An arginine projecting from a helix marked this site on a Streptomycetaceae anti-sigma factor antagonist. The site also held a patch of leucine and valine, a histidine, and a second arginine near the C-terminus.

Target sequence: MFSERLQIRTTVTSRGITVVTPAGEVDHTGAPALEEVLTASGRLPCAVVDFSHTAFIDSSGITALLRANRSLRAAGGWLRLSSIPEGPLRVMRIVGLDHVIDVYPTLHAALRT

Starting antibody Fv: VH: QVQLQESGPGLVKPSETLSLTCTVSGFSFDYLESHWVRQAPGKGLEWLGVIRSNGKTNYNTPFTSRLTISVDTSKNQFSLKLSSVTAADTAVYYCARSGNSPIYHWGQGTLVTVSS VL: EIVLTQSPDFQSVTPKEKVTITCRASQSINENLHWYQQKPDQSPKLLIKHAYILLSGIPSRFSGSGSGTDFTLTINSLEAEDAATYYCQQYKSSVWTFGQGTKLEIK

The two are predicted to dock like this:
Amino acid sequence: MFSERLQIRTTVTSRGITVVTPAGEVDHTGAPALEEVLTASGRLPCAVVDFSHTAFIDSSGITALLRANRSLRAAGGWLRLSSIPEGPLRVMRIVGLDHVIDVYPTLHAALRT
Amino acid sequence: QVQLQESGPGLVKPSETLSLTCTVSGFSFDYLESHWVRQAPGKGLEWLGVIRSNGKTNYNTPFTSRLTISVDTSKNQFSLKLSSVTAADTAVYYCARSGNSPIYHWGQGTLVTVSS
Amino acid sequence: EIVLTQSPDFQSVTPKEKVTITCRASQSINENLHWYQQKPDQSPKLLIKHAYILLSGIPSRFSGSGSGTDFTLTINSLEAEDAATYYCQQYKSSVWTFGQGTKLEIK
């Protein structure tokens, strides 16, 4: 069985905030890479995930976000989620993830503060 | 999904220690931060403090010498102890849970009266 | 300590009117402010997070604005069910504070 890898793009804003843009599915095979990028050392521990190109997220993806959030907060920073499509957002709301990690309607909104 | 229930004595004598417990159900206990907030009768909300997921506490300045917030993860509970109480500590006490910053989950509140 | 001062303390209002409640911080808190609603005999309820983000399920007549030291909660067409006390809360500091509250009553 051949599976496609999650494509992850990373940019850093002028304020030092890391913007991580996963494209595809955040599942068992893709979640570890997302967690690794979010918790990479040597950066300001403030990150925004742009989910605008994410079609799917499962329990593995949710666990990766929870672990990344804990790690960034322990380093004195934060994790924010943005532009979440309706399907993944529904999954997140059912498990209460949106009350643990701040969710914003757009990337611009997540970067304002 | 997340539910909070305060428990403890409703009447406490002056100079004694006020002790309350909050029992948490629903989404994982370990991912949210635990707060106590109180409201004296007819007055506004007063934040008392937080115990964070890493066990560190932050207390509101007037309470630093009298307040202890602790957690028992095996029971999904967190607790408040406020020592040396006076009539000024009479209030409804809320337990509350936050993510990074907004308090999304509030208990129903429990009135504690400090009276001789 | 960051002090939040709300205005007015109390307002008697007529249904369908626009209501504005202000919150002033003693120092800049950027957009690190939340608004809560507390109806009589109820626990507080989050309305607006991060100064301007309306929580899901809250009616669109509510809005928030502001940055720095001056913040506003607006109810564009007041309904009777909006009679409550409203609190701002800052999280810029590790020691959180609430405003003193603004009570709205229906005329």

Structures and outcomes alike were computed rather than measured, with each effect judged by comparing predicted interfaces. Antibody residues carry H: or L: for the heavy or light chain, numbered sequentially along each, and target residues have no prefix. Each candidate was made from, and compared with, the incumbent, the best design up to that point.

## Candidate 1: H:E33N

H:E33N, in CDR-H1, made the modelled interaction much weaker. H:Glu33 had formed a salt bridge with the helical Arg73, and with neutral asparagine the antibody could not be placed reliably. The negative charge probably helped anchor the heavy chain.

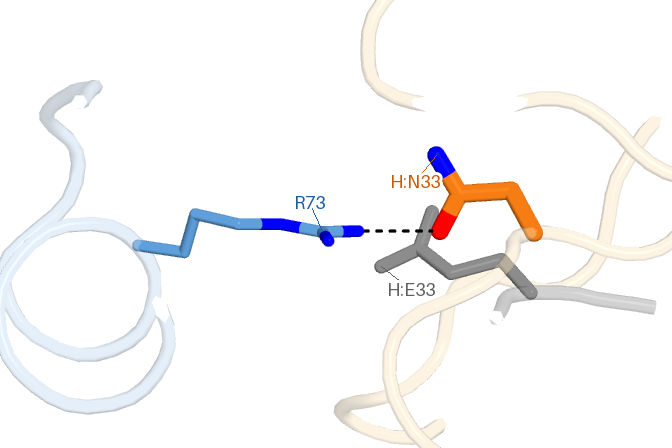
H:E33N beside Arg73, with the old side chain gray, the new one orange and target residues blue. Throughout, dashed lines are the polar contacts of just the one model drawn; some don't hold up in repeat predictions, and the text doesn't count them.

## Candidate 2: L:H50K

With L:H50K, in CDR-L2, the antibody was expected to be a weaker binder. The histidine had lain against the target's Tyr104 and hydrogen-bonded to it, whereas lysine gave no dependable arrangement. A flexible cation may have been a poor substitute for a compact ring.

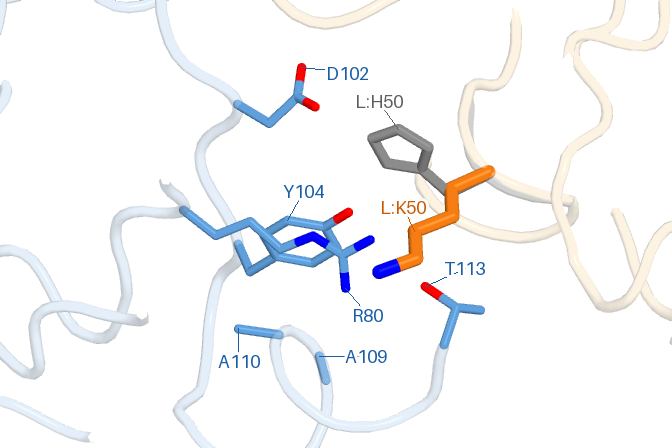
L:H50K laid onto the earlier pose, near Arg80, Asp102 and Tyr104.

## Candidate 3: H:G99D

The modelled interaction weakened sharply with H:G99D, in CDR-H3. Glycine had shared a backbone hydrogen bond with the target's His99, and the mutant's placement was uncertain. Added bulk, added charge or restricted backbone freedom could each have been responsible.

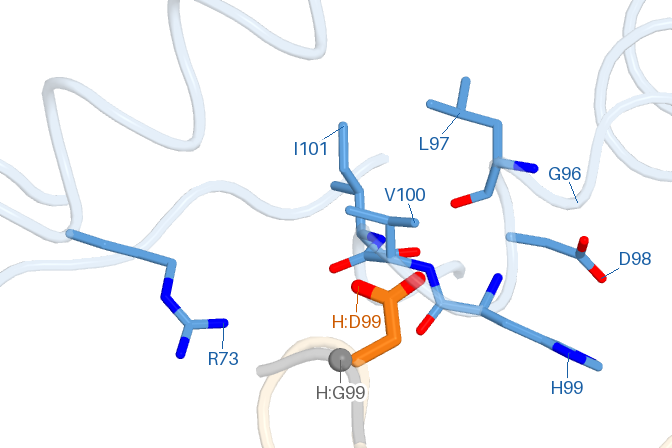
H:G99D laid onto the earlier pose, near Arg73, Asp98 and His99.

## Candidate 4: H:N100Y

H:N100Y left the modelled interaction about as strong as before. This CDR-H3 asparagine had hydrogen-bonded to Arg73 and the Leu79 backbone. Tyrosine gave up those bonds, stayed against Asp102 and reached Trp78, while L:His50 gained a hydrogen bond to Asp102. Gains and losses apparently cancelled, and the mutation was not kept.

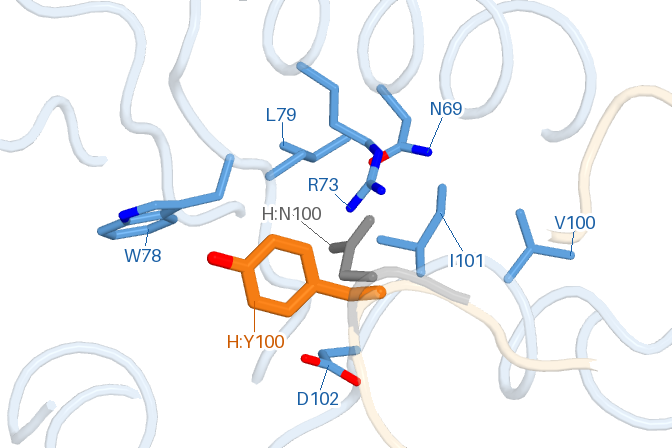
H:N100Y among Arg73, Trp78, Leu79 and Asp102.

## Candidate 5: H:G99A

H:G99A was expected to give a much weaker binder. Where glycine had bonded to the His99 backbone, alanine yielded no trustworthy complex. Since it added only a methyl group, tight space or backbone geometry seemed a likelier cause than charge.

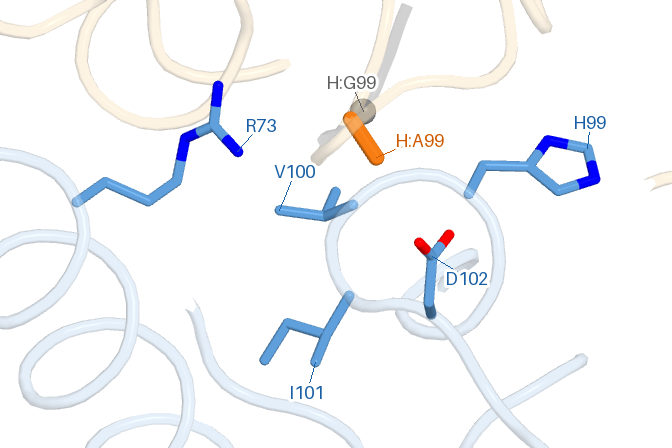
H:G99A with Arg73, His99 and Val100.

## Candidate 6: L:E31Y

L:E31Y, in CDR-L1, strengthened the modelled interaction and became the incumbent. Glutamate had formed a salt bridge with Arg112 and touched Thr113. Tyrosine instead lay against Arg112, and H:Asn100 gained a backbone hydrogen bond with Val100. Aromatic rings pair well with arginine's flat, charged end, which may have outweighed the lost bridge.

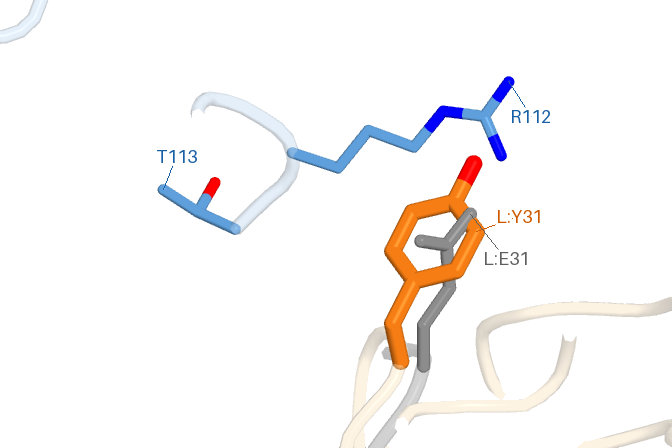
L:E31Y beside Arg112 and Thr113.

## Candidate 7: H:R52F

Predicted binding was essentially unchanged by H:R52F, in CDR-H2, so the incumbent stood. The arginine had sat close to the like-charged Arg73, while phenylalanine found no lasting contact. Any repulsion had apparently cost little.

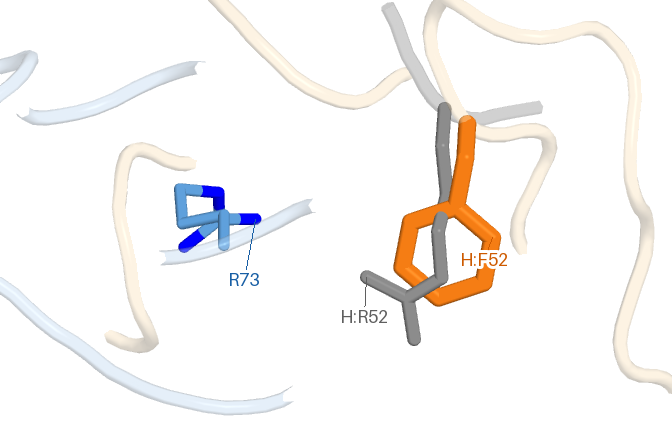
H:R52F with Arg73.

## Candidate 8: H:G99V

With H:G99V, the modelled interaction became far weaker. Branched valine replaced the glycine bonded to the His99 backbone, and no reliable binding mode emerged. As with aspartate and alanine, the loop seemed unable to accommodate a side chain here.

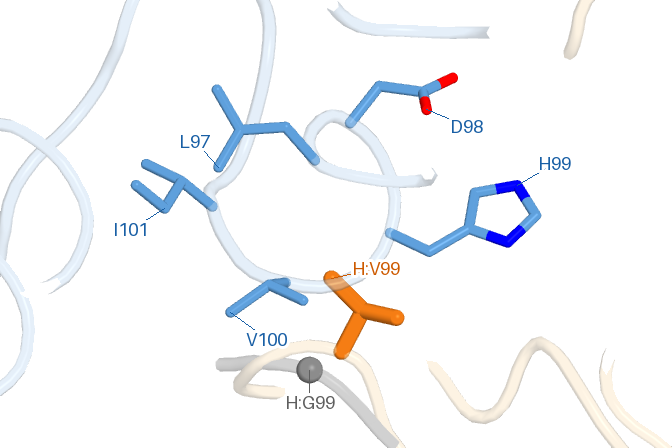
H:G99V laid onto the earlier pose, near Asp98, His99 and Val100.

## Candidate 9: L:L55E

L:L55E, in CDR-L2, was expected to give a much stronger binder and was carried forward. Leucine had made no consistent contact, and glutamate only grazed His99. H:Asn100 gained a hydrogen bond to Asp102, while the backbone bonds from H:Gly99 to His99 and H:Asn100 to Val100 disappeared, as did the bond from L:His50 to Tyr104. An acid plausibly suited the nearby histidine, but these contacts did not explain so large a gain.

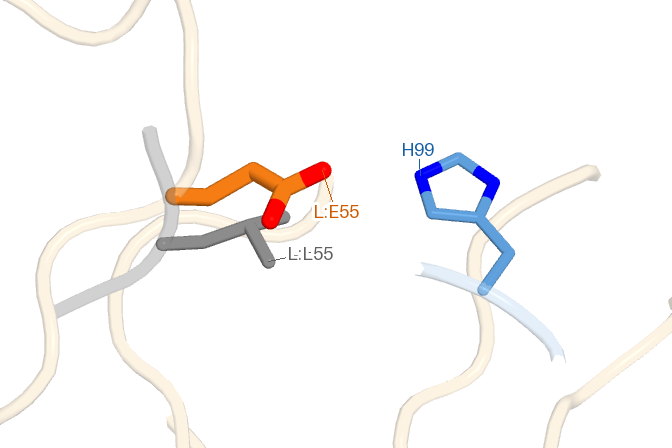
L:L55E with His99.

## Candidate 10: L:N32E

L:N32E made no appreciable difference to the modelled interaction and was set aside. Neither asparagine nor glutamate engaged the target steadily from this CDR-L1 position, so the added charge seemingly lacked a partner.

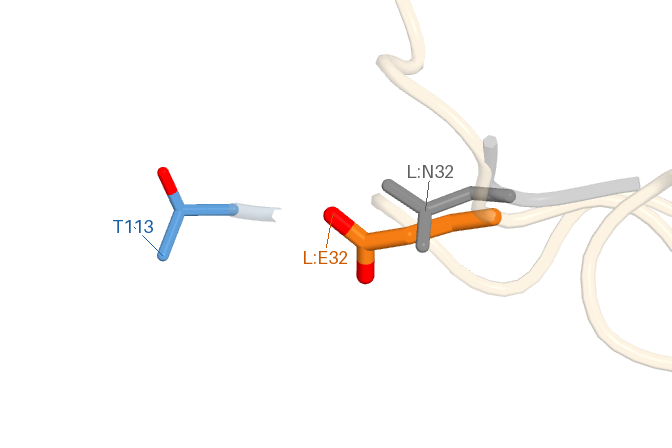
L:N32E with Thr113.

## Candidate 11: H:L32K

A weaker binder was expected from H:L32K, in CDR-H1. Leucine had rested on Val100, but lysine held no stable contact, and H:Phe27 also lost touch with Val95. A charged side chain probably suited this hydrophobic patch poorly.

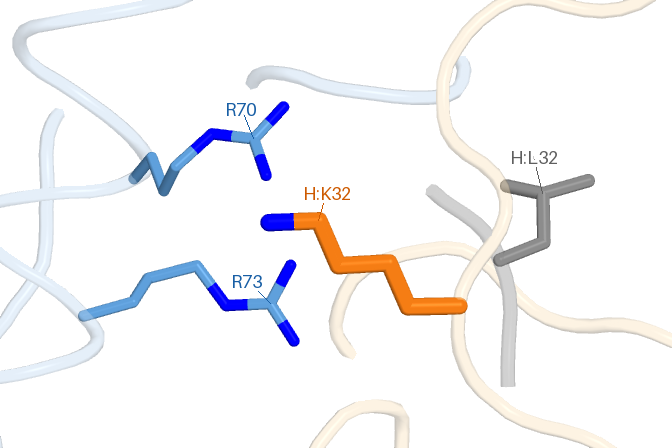
H:L32K with Arg70 and Arg73, the old binder laid onto the new pose.

## Candidate 12: H:F27Y

The modelled interaction held level with H:F27Y, which was not retained. Both rings lay against Val95 and Gly96 from CDR-H1. Tyrosine added hydrogen bonds to the Ile94 and Gly96 backbone, and L:Tyr52 gained one to Arg112. These bonds may merely have repaid the cost of taking polar groups out of water.

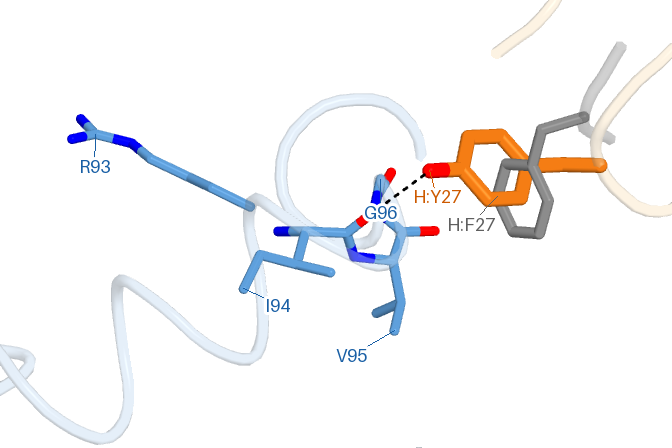
H:F27Y beside Ile94, Val95 and Gly96.

## Candidate 13: L:Y52D

L:Y52D, in CDR-L2, made the modelled interaction stronger and joined the incumbent. Tyrosine had by then been resting on Ala109, whereas aspartate formed a salt bridge with Arg112. L:His50 gained a backbone hydrogen bond with Arg112 too, although H:Phe27 lost contact with Val95. The new charge pair was the likeliest source of the gain.

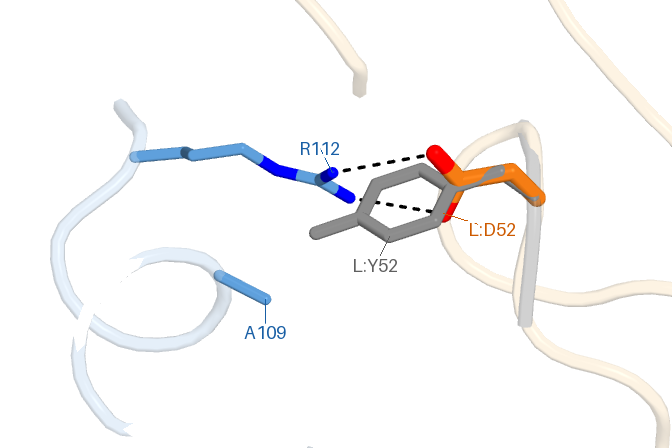
L:Y52D with Ala109 and Arg112.

## Candidate 14: H:Y104T

With H:Y104T, in CDR-H3, the antibody was expected to be a far weaker binder. Threonine touched His99 as tyrosine had. H:His105 also gained contact with His99, and hydrogen bonds appeared between the H:Gly99 and His99 backbones and from L:His50 to Asp102. The contacts did not account for the drop, though a small side chain may have covered the histidine less well.

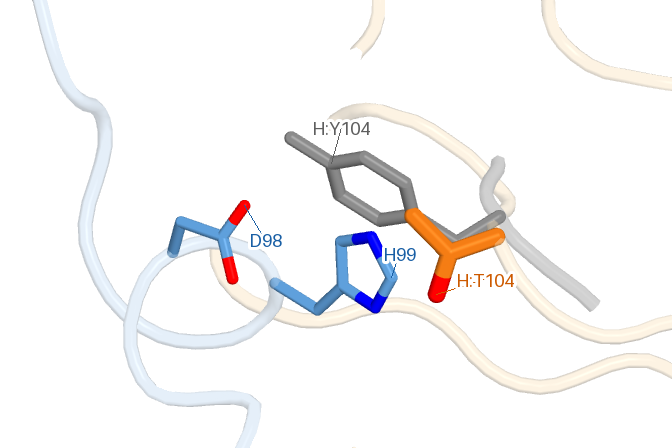
H:Y104T beside Asp98 and His99.

## Candidate 15: H:E33D

H:E33D left predicted binding much the same, and glutamate stayed. The shorter acid preserved the Arg73 salt bridge. Nearby, H:Phe27 picked up Gly96 and Val100, H:Asp30 met Arg70, and H:Tyr31 left Val100. Set against the asparagine result, this suggested that charge mattered more than reach.

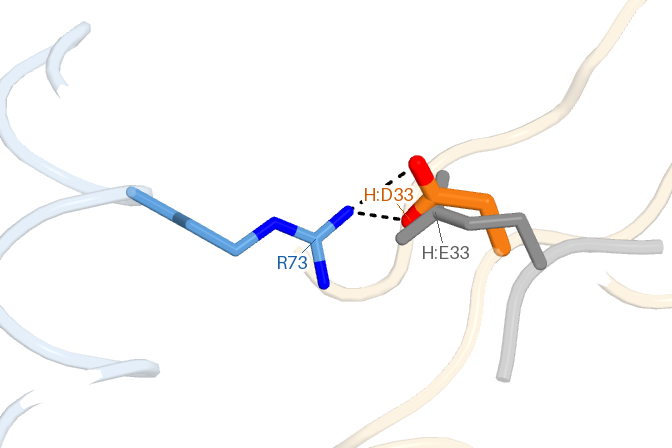
H:E33D beside Arg73.

## Candidate 16: H:Y104F

The modelled interaction got weaker with H:Y104F. Phenylalanine still lay against His99, so the contacts offered no clear cause. Because the loss was smaller than with threonine, both the ring and the hydroxyl of tyrosine probably contributed.

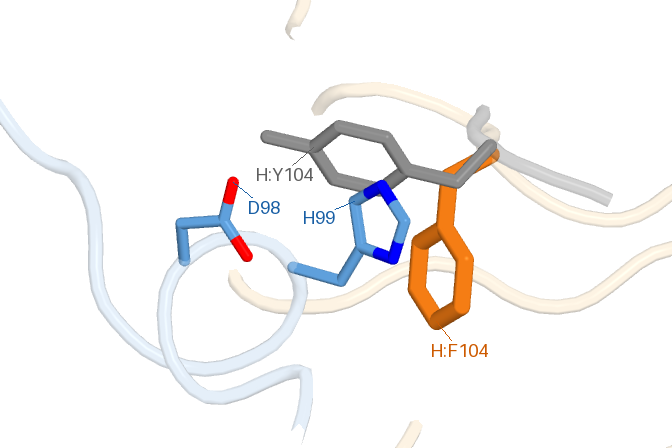
H:Y104F beside Asp98 and His99.

## The resulting design

Candidate 13, carrying L:E31Y/L55E/Y52D, ranked best overall. Its interface was predicted with confidence, and it was expected to be a much stronger binder than the starting antibody.

Its sequence: VH: QVQLQESGPGLVKPSETLSLTCTVSGFSFDYLESHWVRQAPGKGLEWLGVIRSNGKTNYNTPFTSRLTISVDTSKNQFSLKLSSVTAADTAVYYCARSGNSPIYHWGQGTLVTVSS VL: EIVLTQSPDFQSVTPKEKVTITCRASQSINYNLHWYQQKPDQSPKLLIKHADILESGIPSRFSGSGSGTDFTLTINSLEAEDAATYYCQQYKSSVWTFGQGTKLEIK

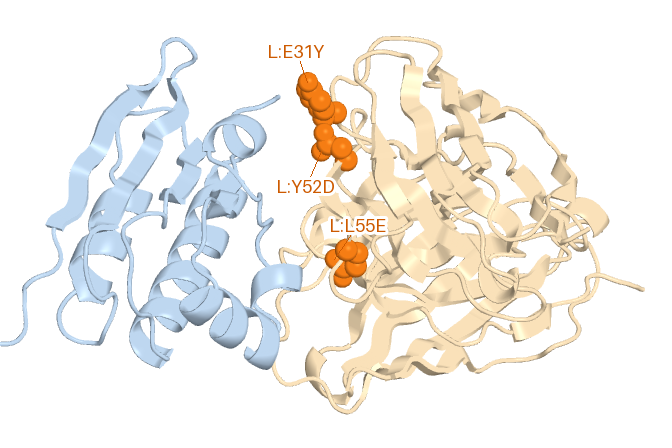
The whole final complex, with the target pale blue, the binder pale orange and the side chains changed by L:E31Y/L55E/Y52D as orange spheres.

## What the predictions favored

The predictions favored an acid facing each of the site's two salt-bridging arginines: glutamate or aspartate at H:33 for Arg73, and aspartate at L:52 for Arg112, with the ring of L:Tyr31 alongside. Around His99 they preferred H:Tyr104 and L:Glu55, the latter hydrogen-bonded to it in the final model.

Nonpolar and ring side chains covered most of the rest. H:Phe29, H:Tyr31 and H:Leu32 met the patch of Leu66, Val95 and Val100, while L:His50 and L:Ile53 lay against the target's Tyr104. Of these, only H:Leu32 and L:His50 were varied. The single substitutions tried at H:27, H:52, H:100 and L:32 changed little.

The predictions argued against lysine at H:32 or L:50 and phenylalanine at H:104. They argued most strongly against removing the charge at H:33, shrinking H:Tyr104 to threonine, or giving H:Gly99 a side chain.